The target is a DUF4351 domain-containing protein from a Myxococcales bacterium, possibly just one domain of it.

Target sequence: MLAETLGNILDERHEKGREEGLQEGEARGIAKGREEGREEGEARGIAKGREEGLLKGLQKGEARGIAKGRVEGALSSLLKLVEMKFGTIGEADKERLAQLDSDQVTRALSRILTANTLADIF

Starting minibinder: EDPELIVEFLNAFPSPEEMERYLADQPDGERALRELRRAVANGTPVDVSDLSPDLQLMIEILAIMMRANR

Modelled complex:
Amino acid sequence: MLAETLGNILDERHEKGREEGLQEGEARGIAKGREEGREEGEARGIAKGREEGLLKGLQKGEARGIAKGRVEGALSSLLKLVEMKFGTIGEADKERLAQLDSDQVTRALSRILTANTLADIF
Amino acid sequence: EDPELIVEFLNAFPSPEEMERYLADQPDGERALRELRRAVANGTPVDVSDLSPDLQLMIEILAIMMRANR
Repeated sequence: MLAETLGNILDERHEKGREEGLQEGEARGIAKGREEGREEGEARGIAKGREEGLLKGLQKGEARGIAKGRVEGALSSLLKLVEMKFGTIGEADKERLAQLDSDQVTRALSRILTANTLADIF
Repeated sequence: EDPELIVEFLNAFPSPEEMERYLADQPDGERALRELRRAVANGTPVDVSDLSPDLQLMIEILAIMMRANR
């Protein structure tokens, strides 16, 4: 009888401690997420605005018309894919990529998805 | 063809984690991610022919990102 009553009291204290820890963790997560969301929201706000326009175009096949202003990033995008797909490349290869003109970068981007070696994109 | 779309995807999703989060919110996205992860682990093709062509392109880019991390 007494041991059972003590067990119930201890279980209630344990449950309350667990709930308070979860609530505190959730509140801290929400507050931290709101702060990080604001900082990320500034960078992501620019990217999210493009993402939402791109999303609509993806569903309707019109994404190409929405984001034409990104042409200056084409070499940067090519370099990202090259490093992701083929790993760290030598300085000679980086220099070769940096010297490509706009038409050459565009062709390399269309080839990179199926390329087996770096040479295949030139 | 799709060089401009590739640029847009990389600009909109600077990291593979962001692209995965976007895909997970799509109707068939979690299935496609599971199949992609399996395909990368097994070295097999991923089957996403039921997705739109633009989402198929996104999956192809994400496959490159995931294979780079193997």

Every structure and binding effect here is a computed best guess, and none has been measured.

## Design 1

Binder Leu57, in helix 4, only grazes target Leu113. Once Leu57 to Ile is in the sequence, predicted affinity is higher, and this design becomes the incumbent (the best so far). Ile57 makes the same faint contact, the binder shifts, and its Phe9 leaves target Leu58. These contacts don't explain the gain.

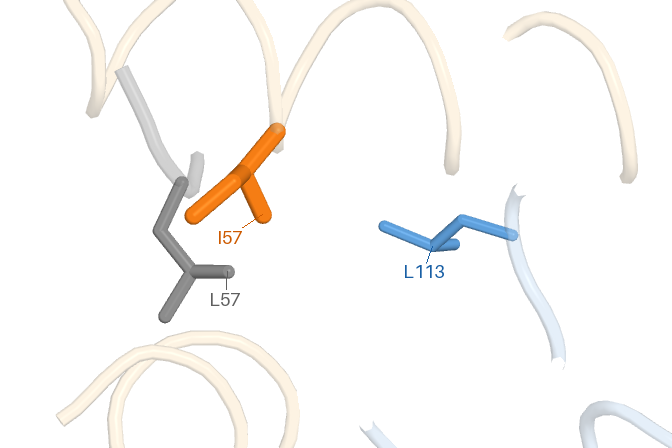
Leu57 to Ile beside target Leu113, with the old side chain gray, the new one orange and target residues blue. Here and below, any dashes link polar atoms that lie close in one sampled model; the discussion ignores those that don't recur across predictions.

## Design 2

The replacements are Glu4 to Ala, Pro14 to Ala and Glu60 to Asp. Glu4 brushes target Arg70, Pro14 is in a loop without steady target contact, and Glu60 rests on target Leu113. The predicted verdict is essentially unchanged binding, so the incumbent stays. Ala4 loses Arg70, Ala14 now brushes it, and Asp60 keeps Leu113. Glu4's opposite charge to Arg70 seems to count for little.

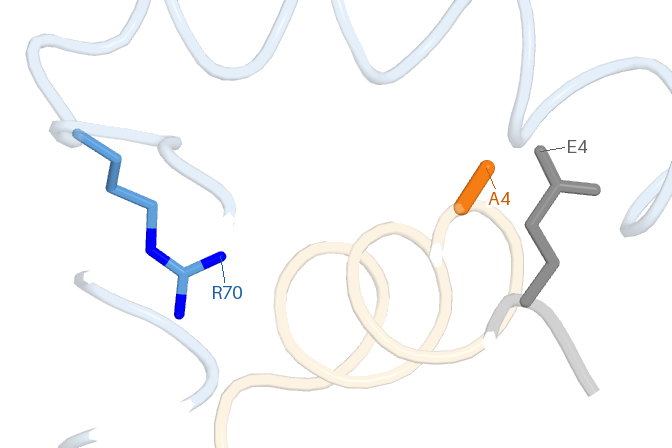
Glu4 to Ala, with target Arg70.

## Design 3

Pro3 to Arg comes with Glu4 to Val, both in helix 1. Pro3 sits against target Thr106, Leu109 and Ser110, while Glu4 skims target Arg70. Flagging this pair as probably far looser than the incumbent, by prediction. No reliable bound arrangement emerges. A long, charged arginine may fit poorly where compact proline sat, though valine, a weak helix former, could contribute.

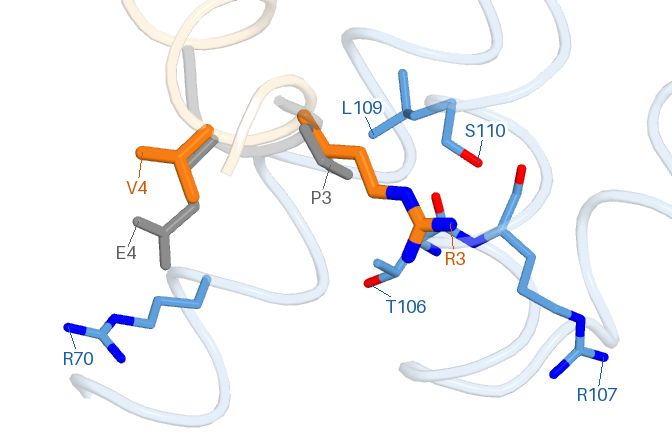
Pro3 to Arg and Glu4 to Val, with target Arg70, Thr106, Arg107, Leu109 and Ser110.

## Design 4

This design combines Pro3 to Ser, Ile6 to Val and Met65 to Thr. Pro3 covers the target's Thr106 patch, Ile6 meets target Leu109 and Leu113, and Met65 lies on target Met84. With these in the sequence, predicted affinity is much lower, and they are dropped. The binder cannot be placed with confidence. Each replacement removes nonpolar surface from the interface, a plausible shared cause.

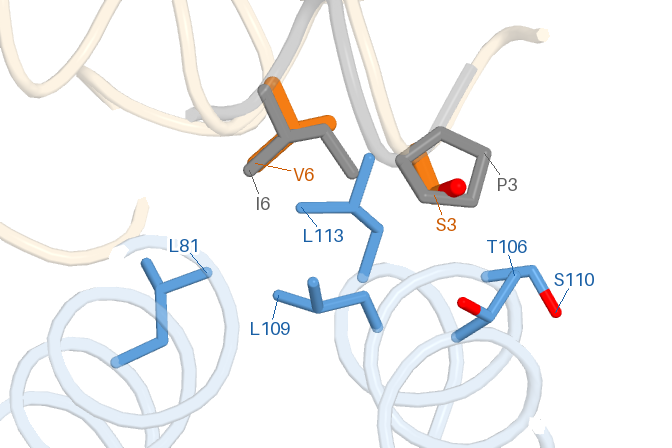
Pro3 to Ser and Ile6 to Val, with target Leu81, Thr106, Leu109, Ser110 and Leu113.

## Design 5

Pro3 to Ser is now paired with Leu10 to His. Pro3 touches the Thr106 patch, and Leu10, further along helix 1, nestles against target Ser77 and Leu81. The computed verdict is greatly reduced binding, leaving the incumbent in place. There is no dependable pose to inspect. Both newcomers are more polar, and burying them may cost hydrogen bonds to water.

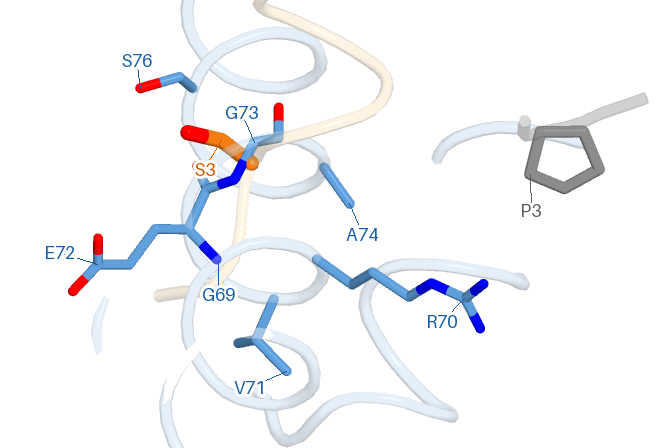
Pro3 to Ser, with target residues including Arg70, Gly73 and Ala74.

## Design 6

Here we have Leu10 to Met, Glu60 to Lys and Ala68 to Ile. The old residues touch target Ser77 and Leu81, Leu113, and Met84, respectively. Flagging the trio as probably indistinguishable from the incumbent in the model, so it isn't kept. All those contacts survive, Met10 adds target Lys80, and binder Glu1 reaches Leu113. Flexible, nonpolar methionine appears to stand in for leucine, but the extra contacts bring no net benefit.

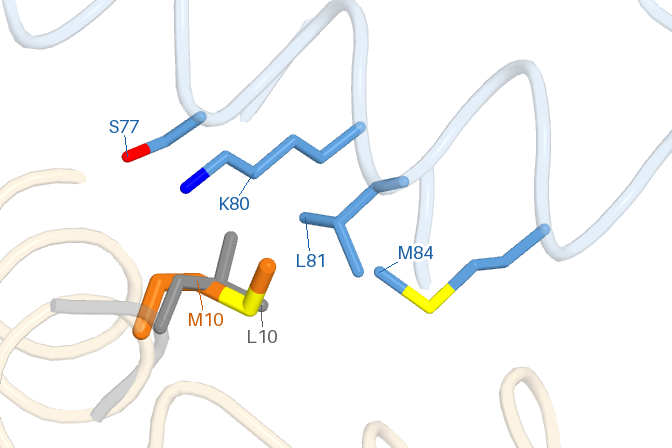
Leu10 to Met, with target Ser77, Lys80, Leu81 and Met84.

## Design 7

Glu60 to Tyr alone changes a helix 4 residue lying on target Leu113. With tyrosine there, expected affinity is about the same, and Glu60 stays. The binder adopts a different pose, yet Tyr60 still meets Leu113. Apparently a ring serves no better here than glutamate's carbon stem.

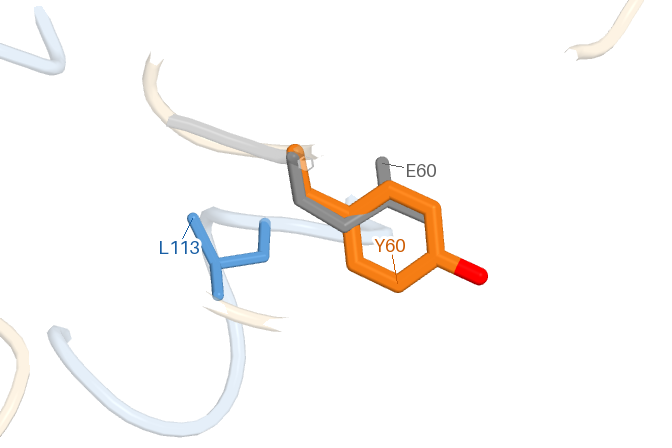
Glu60 to Tyr, with target Leu113.

## Design 8

The replacements are Pro3 to Gln, Leu10 to Val and Glu60 to Val, at positions touching the target's Thr106 patch, Ser77 and Leu81, and Leu113, respectively. The predicted verdict is sharply reduced binding, and none is retained. No convincing complex forms. Glutamine puts a polar group by Leu109, and valine is shorter than leucine and less suited to helices; any of these could matter.

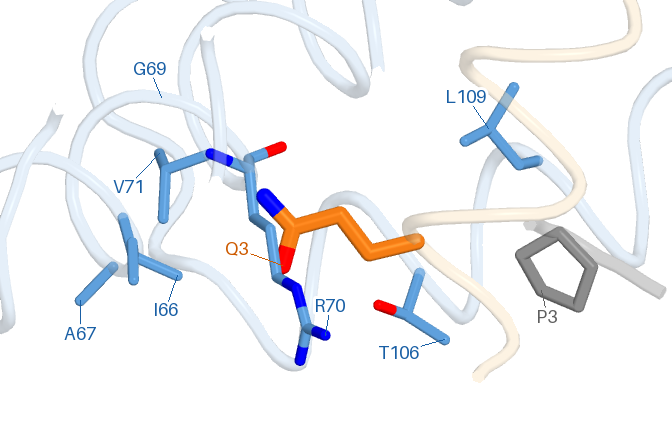
Pro3 to Gln, with target residues including Arg70, Thr106 and Leu109.

## Design 9

Asp2 to Ile and Arg70 to Gln alter opposite ends of the binder, where neither old residue holds a steady target contact. Flagging these as probably tighter than the incumbent, by prediction, and both carry forward. The pose shifts, but neither new residue settles against the target, so direct contacts offer no explanation.

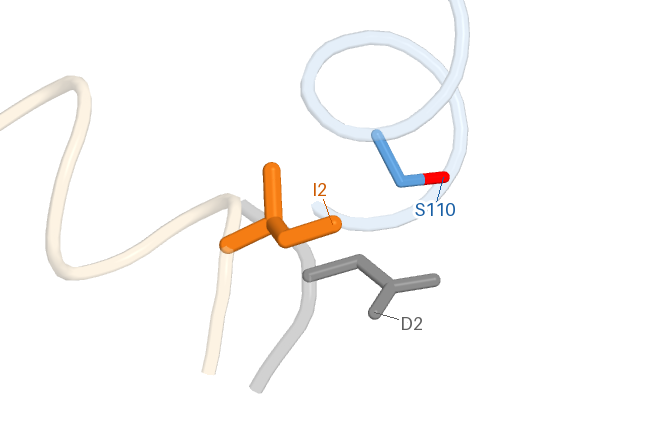
Asp2 to Ile, with target Ser110.

## Design 10

Ala12 to Asp in helix 1 accompanies Asp25 to Asn in helix 2. Neither old residue consistently touches the target. Once both are in, predicted affinity is roughly unchanged, so the incumbent holds. The new residues also stay clear, which probably explains why moving a negative charge between these sites matters little.

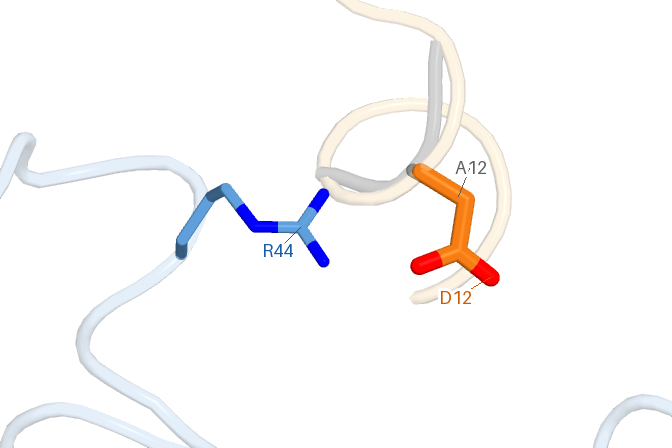
Ala12 to Asp, with target Arg44.

## Design 11

Glu8 to Ile changes a helix 1 residue with no lasting target contact. The modelled verdict is more or less unchanged binding, and Glu8 remains. Ile8 finds no steady partner either. Added hydrophobicity presumably needs something to pack against before it pays.

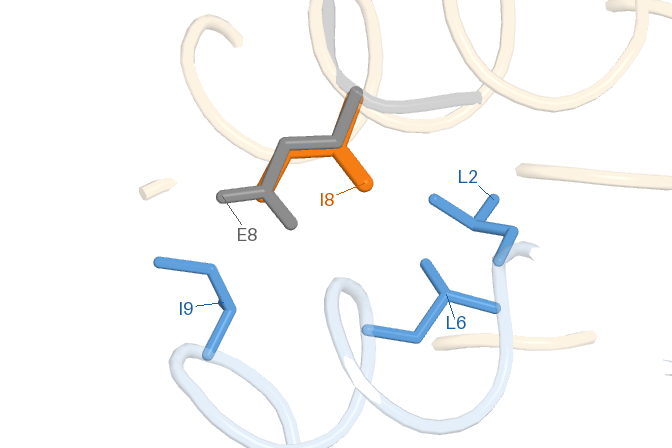
Glu8 to Ile, with target Leu2, Leu6 and Ile9.

## Design 12

Glu60 to Arg returns to the residue resting on target Leu113. Flagging this as probably tighter than the incumbent in the model; it takes over. Arg60 keeps Leu113 and extends to target Thr114 as the pose shifts. Reach is a likely reason, since Asp, Lys and Tyr met only Leu113. Lysine's neutral result, albeit alongside other replacements, suggests positive charge alone isn't enough.

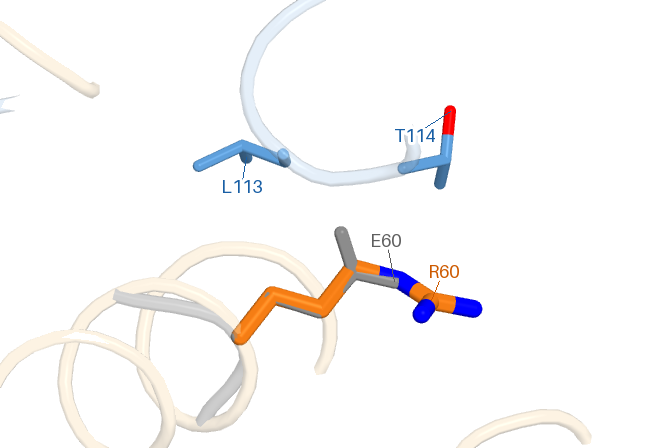
Glu60 to Arg, with target Leu113 and Thr114.

## Design 13

Ala12 to Gly and Pro14 to Lys affect the end of helix 1 and the following loop, where neither old residue steadily contacts the target. With both in place, predicted affinity is far lower, and they are discarded. The binder's placement becomes uncertain. Asp12 and Ala14 were tolerated earlier, so perhaps glycine loosens the helix or lysine's charge is unwelcome.

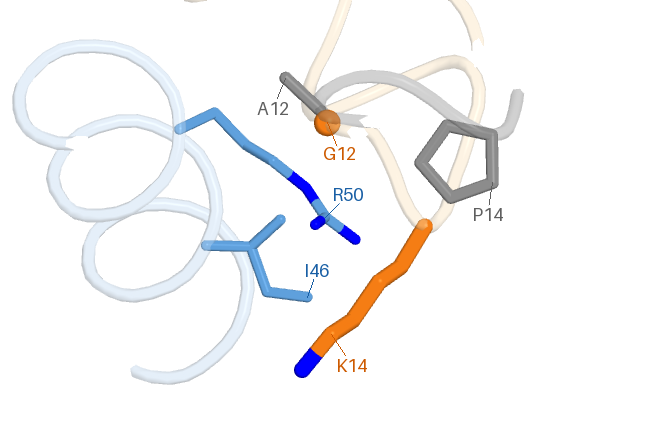
Ala12 to Gly and Pro14 to Lys, with target Ile46 and Arg50.

## Design 14

This design has Glu1 to Ser, Pro3 to Ala and Asn42 to Asp. Only Pro3 has steady target partners: Thr106, Leu109 and Ser110. The predicted verdict is improved binding, making this the incumbent. Ala3 keeps Thr106 and Leu109, and binder Ile2 takes over Ser110, while Ser1 and Asp42 make no steady contact. Small, nonpolar alanine may let helix 1 seat better, although its share of the gain isn't isolated.

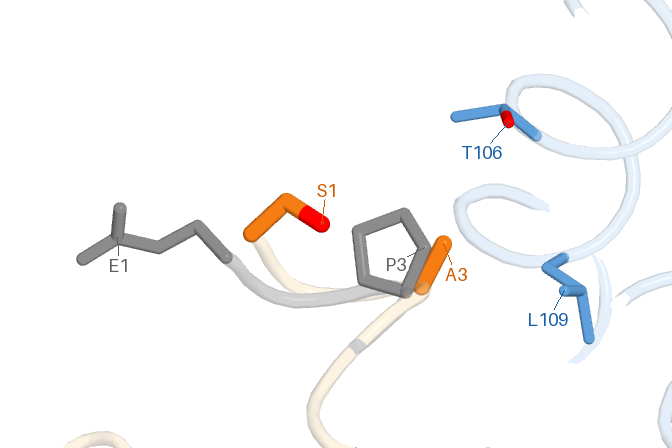
Pro3 to Ala and Glu1 to Ser, with target Thr106 and Leu109.

## Design 15

Ala3 to Met joins Glu18 to Asp and Tyr22 to Leu. Ala3 lies on target Thr106 and Leu109, Glu18 grazes target Lys60, and Tyr22 currently has no steady partner. Flagging this set as probably far looser than the incumbent, by prediction, so it is dropped.

Met3 trades Thr106 for target Ala74, and Asp18 loses its contact. Leu22 meets target Leu2, Thr5 and Leu6, while binder Glu8, Phe9 and Ala12 also engage the target's N-terminal stretch. Methionine may be too bulky, or the new contacts may reflect a less favorable arrangement.

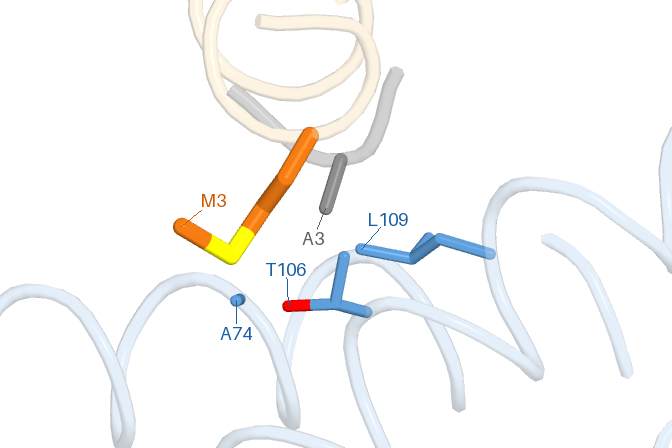
Ala3 to Met, with target Ala74, Thr106 and Leu109.

## Design 16

Glu35 to Arg and Leu36 to Ala change helix 3 residues without steady target contacts, and Ala68 to Phe changes one on target Met84. Once all three are in, predicted affinity is higher, and they are kept. Phe68 stays on Met84, binder Ile61 gains target Leu113, and the helix 3 pair remains off the interface. Aromatic rings pack well against methionine, which could explain why this set gains where the one with Ile68 did not, but Phe68 is never tried alone.

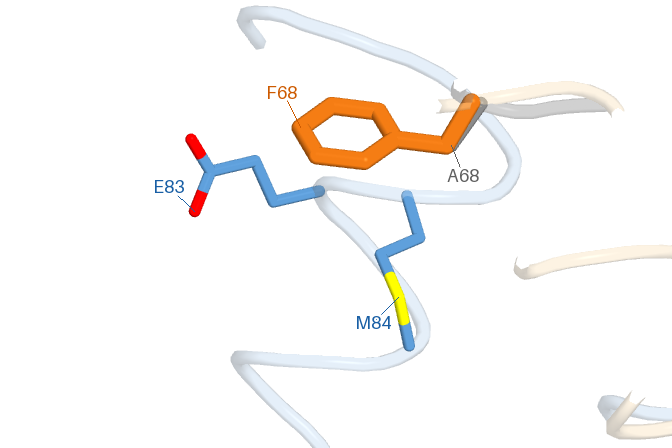
Ala68 to Phe, with target Glu83 and Met84.

## What this target wants

Design 16 is the overall best, with a confidently modelled interface and far better predicted binding than the start.

Final sequence: SIAELIVEFLNAFPSPEEMERYLADQPDGERALRRARRAVADGTPVDVSDLSPDLQIMIRILAIMMRFNQ

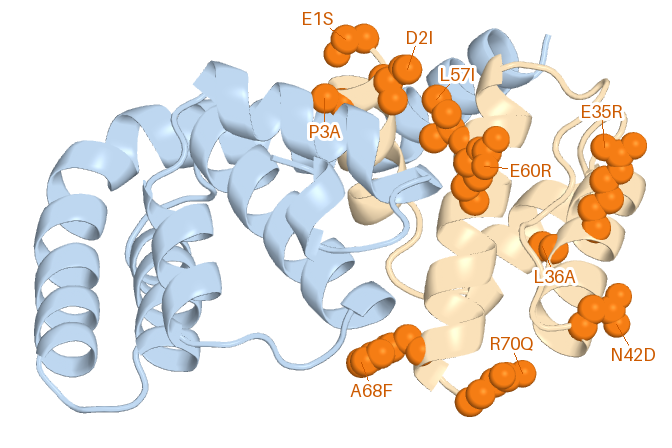
The final complex, with the target pale blue, the binder pale orange and side chains that differ from the start as orange spheres.

The predictions favor a largely nonpolar face built from binder helices 1 and 4. On helix 1, that means a compact, nonpolar residue at position 3, Ala or Pro, against target Thr106 and Leu109. Around it, Ile2 meets target Ser110, Ile6 covers Leu109 and Leu113, and Val7 meets Ala74. Position 10 suits Leu or Met against target Ser77 and Leu81.

On helix 4, the two individually supported replacements are Ile57 and the long Arg60, which spans target Leu113 and Thr114. Ile61 also lies on Leu113. Ile64, never varied, bridges target Leu81, Met84, Lys85 and Leu113, while the large, nonpolar Met65 and Phe68 flank Met84.

The predictions disfavor polar or long side chains at position 3, His or Val at 10, trimming Ile6 and Met65, and Gly12 with Lys14. All these warnings come from combined replacements, so individual blame is uncertain. Extra contacts alone are no guide either, particularly those with the target's N-terminal stretch, which accompany a large predicted loss.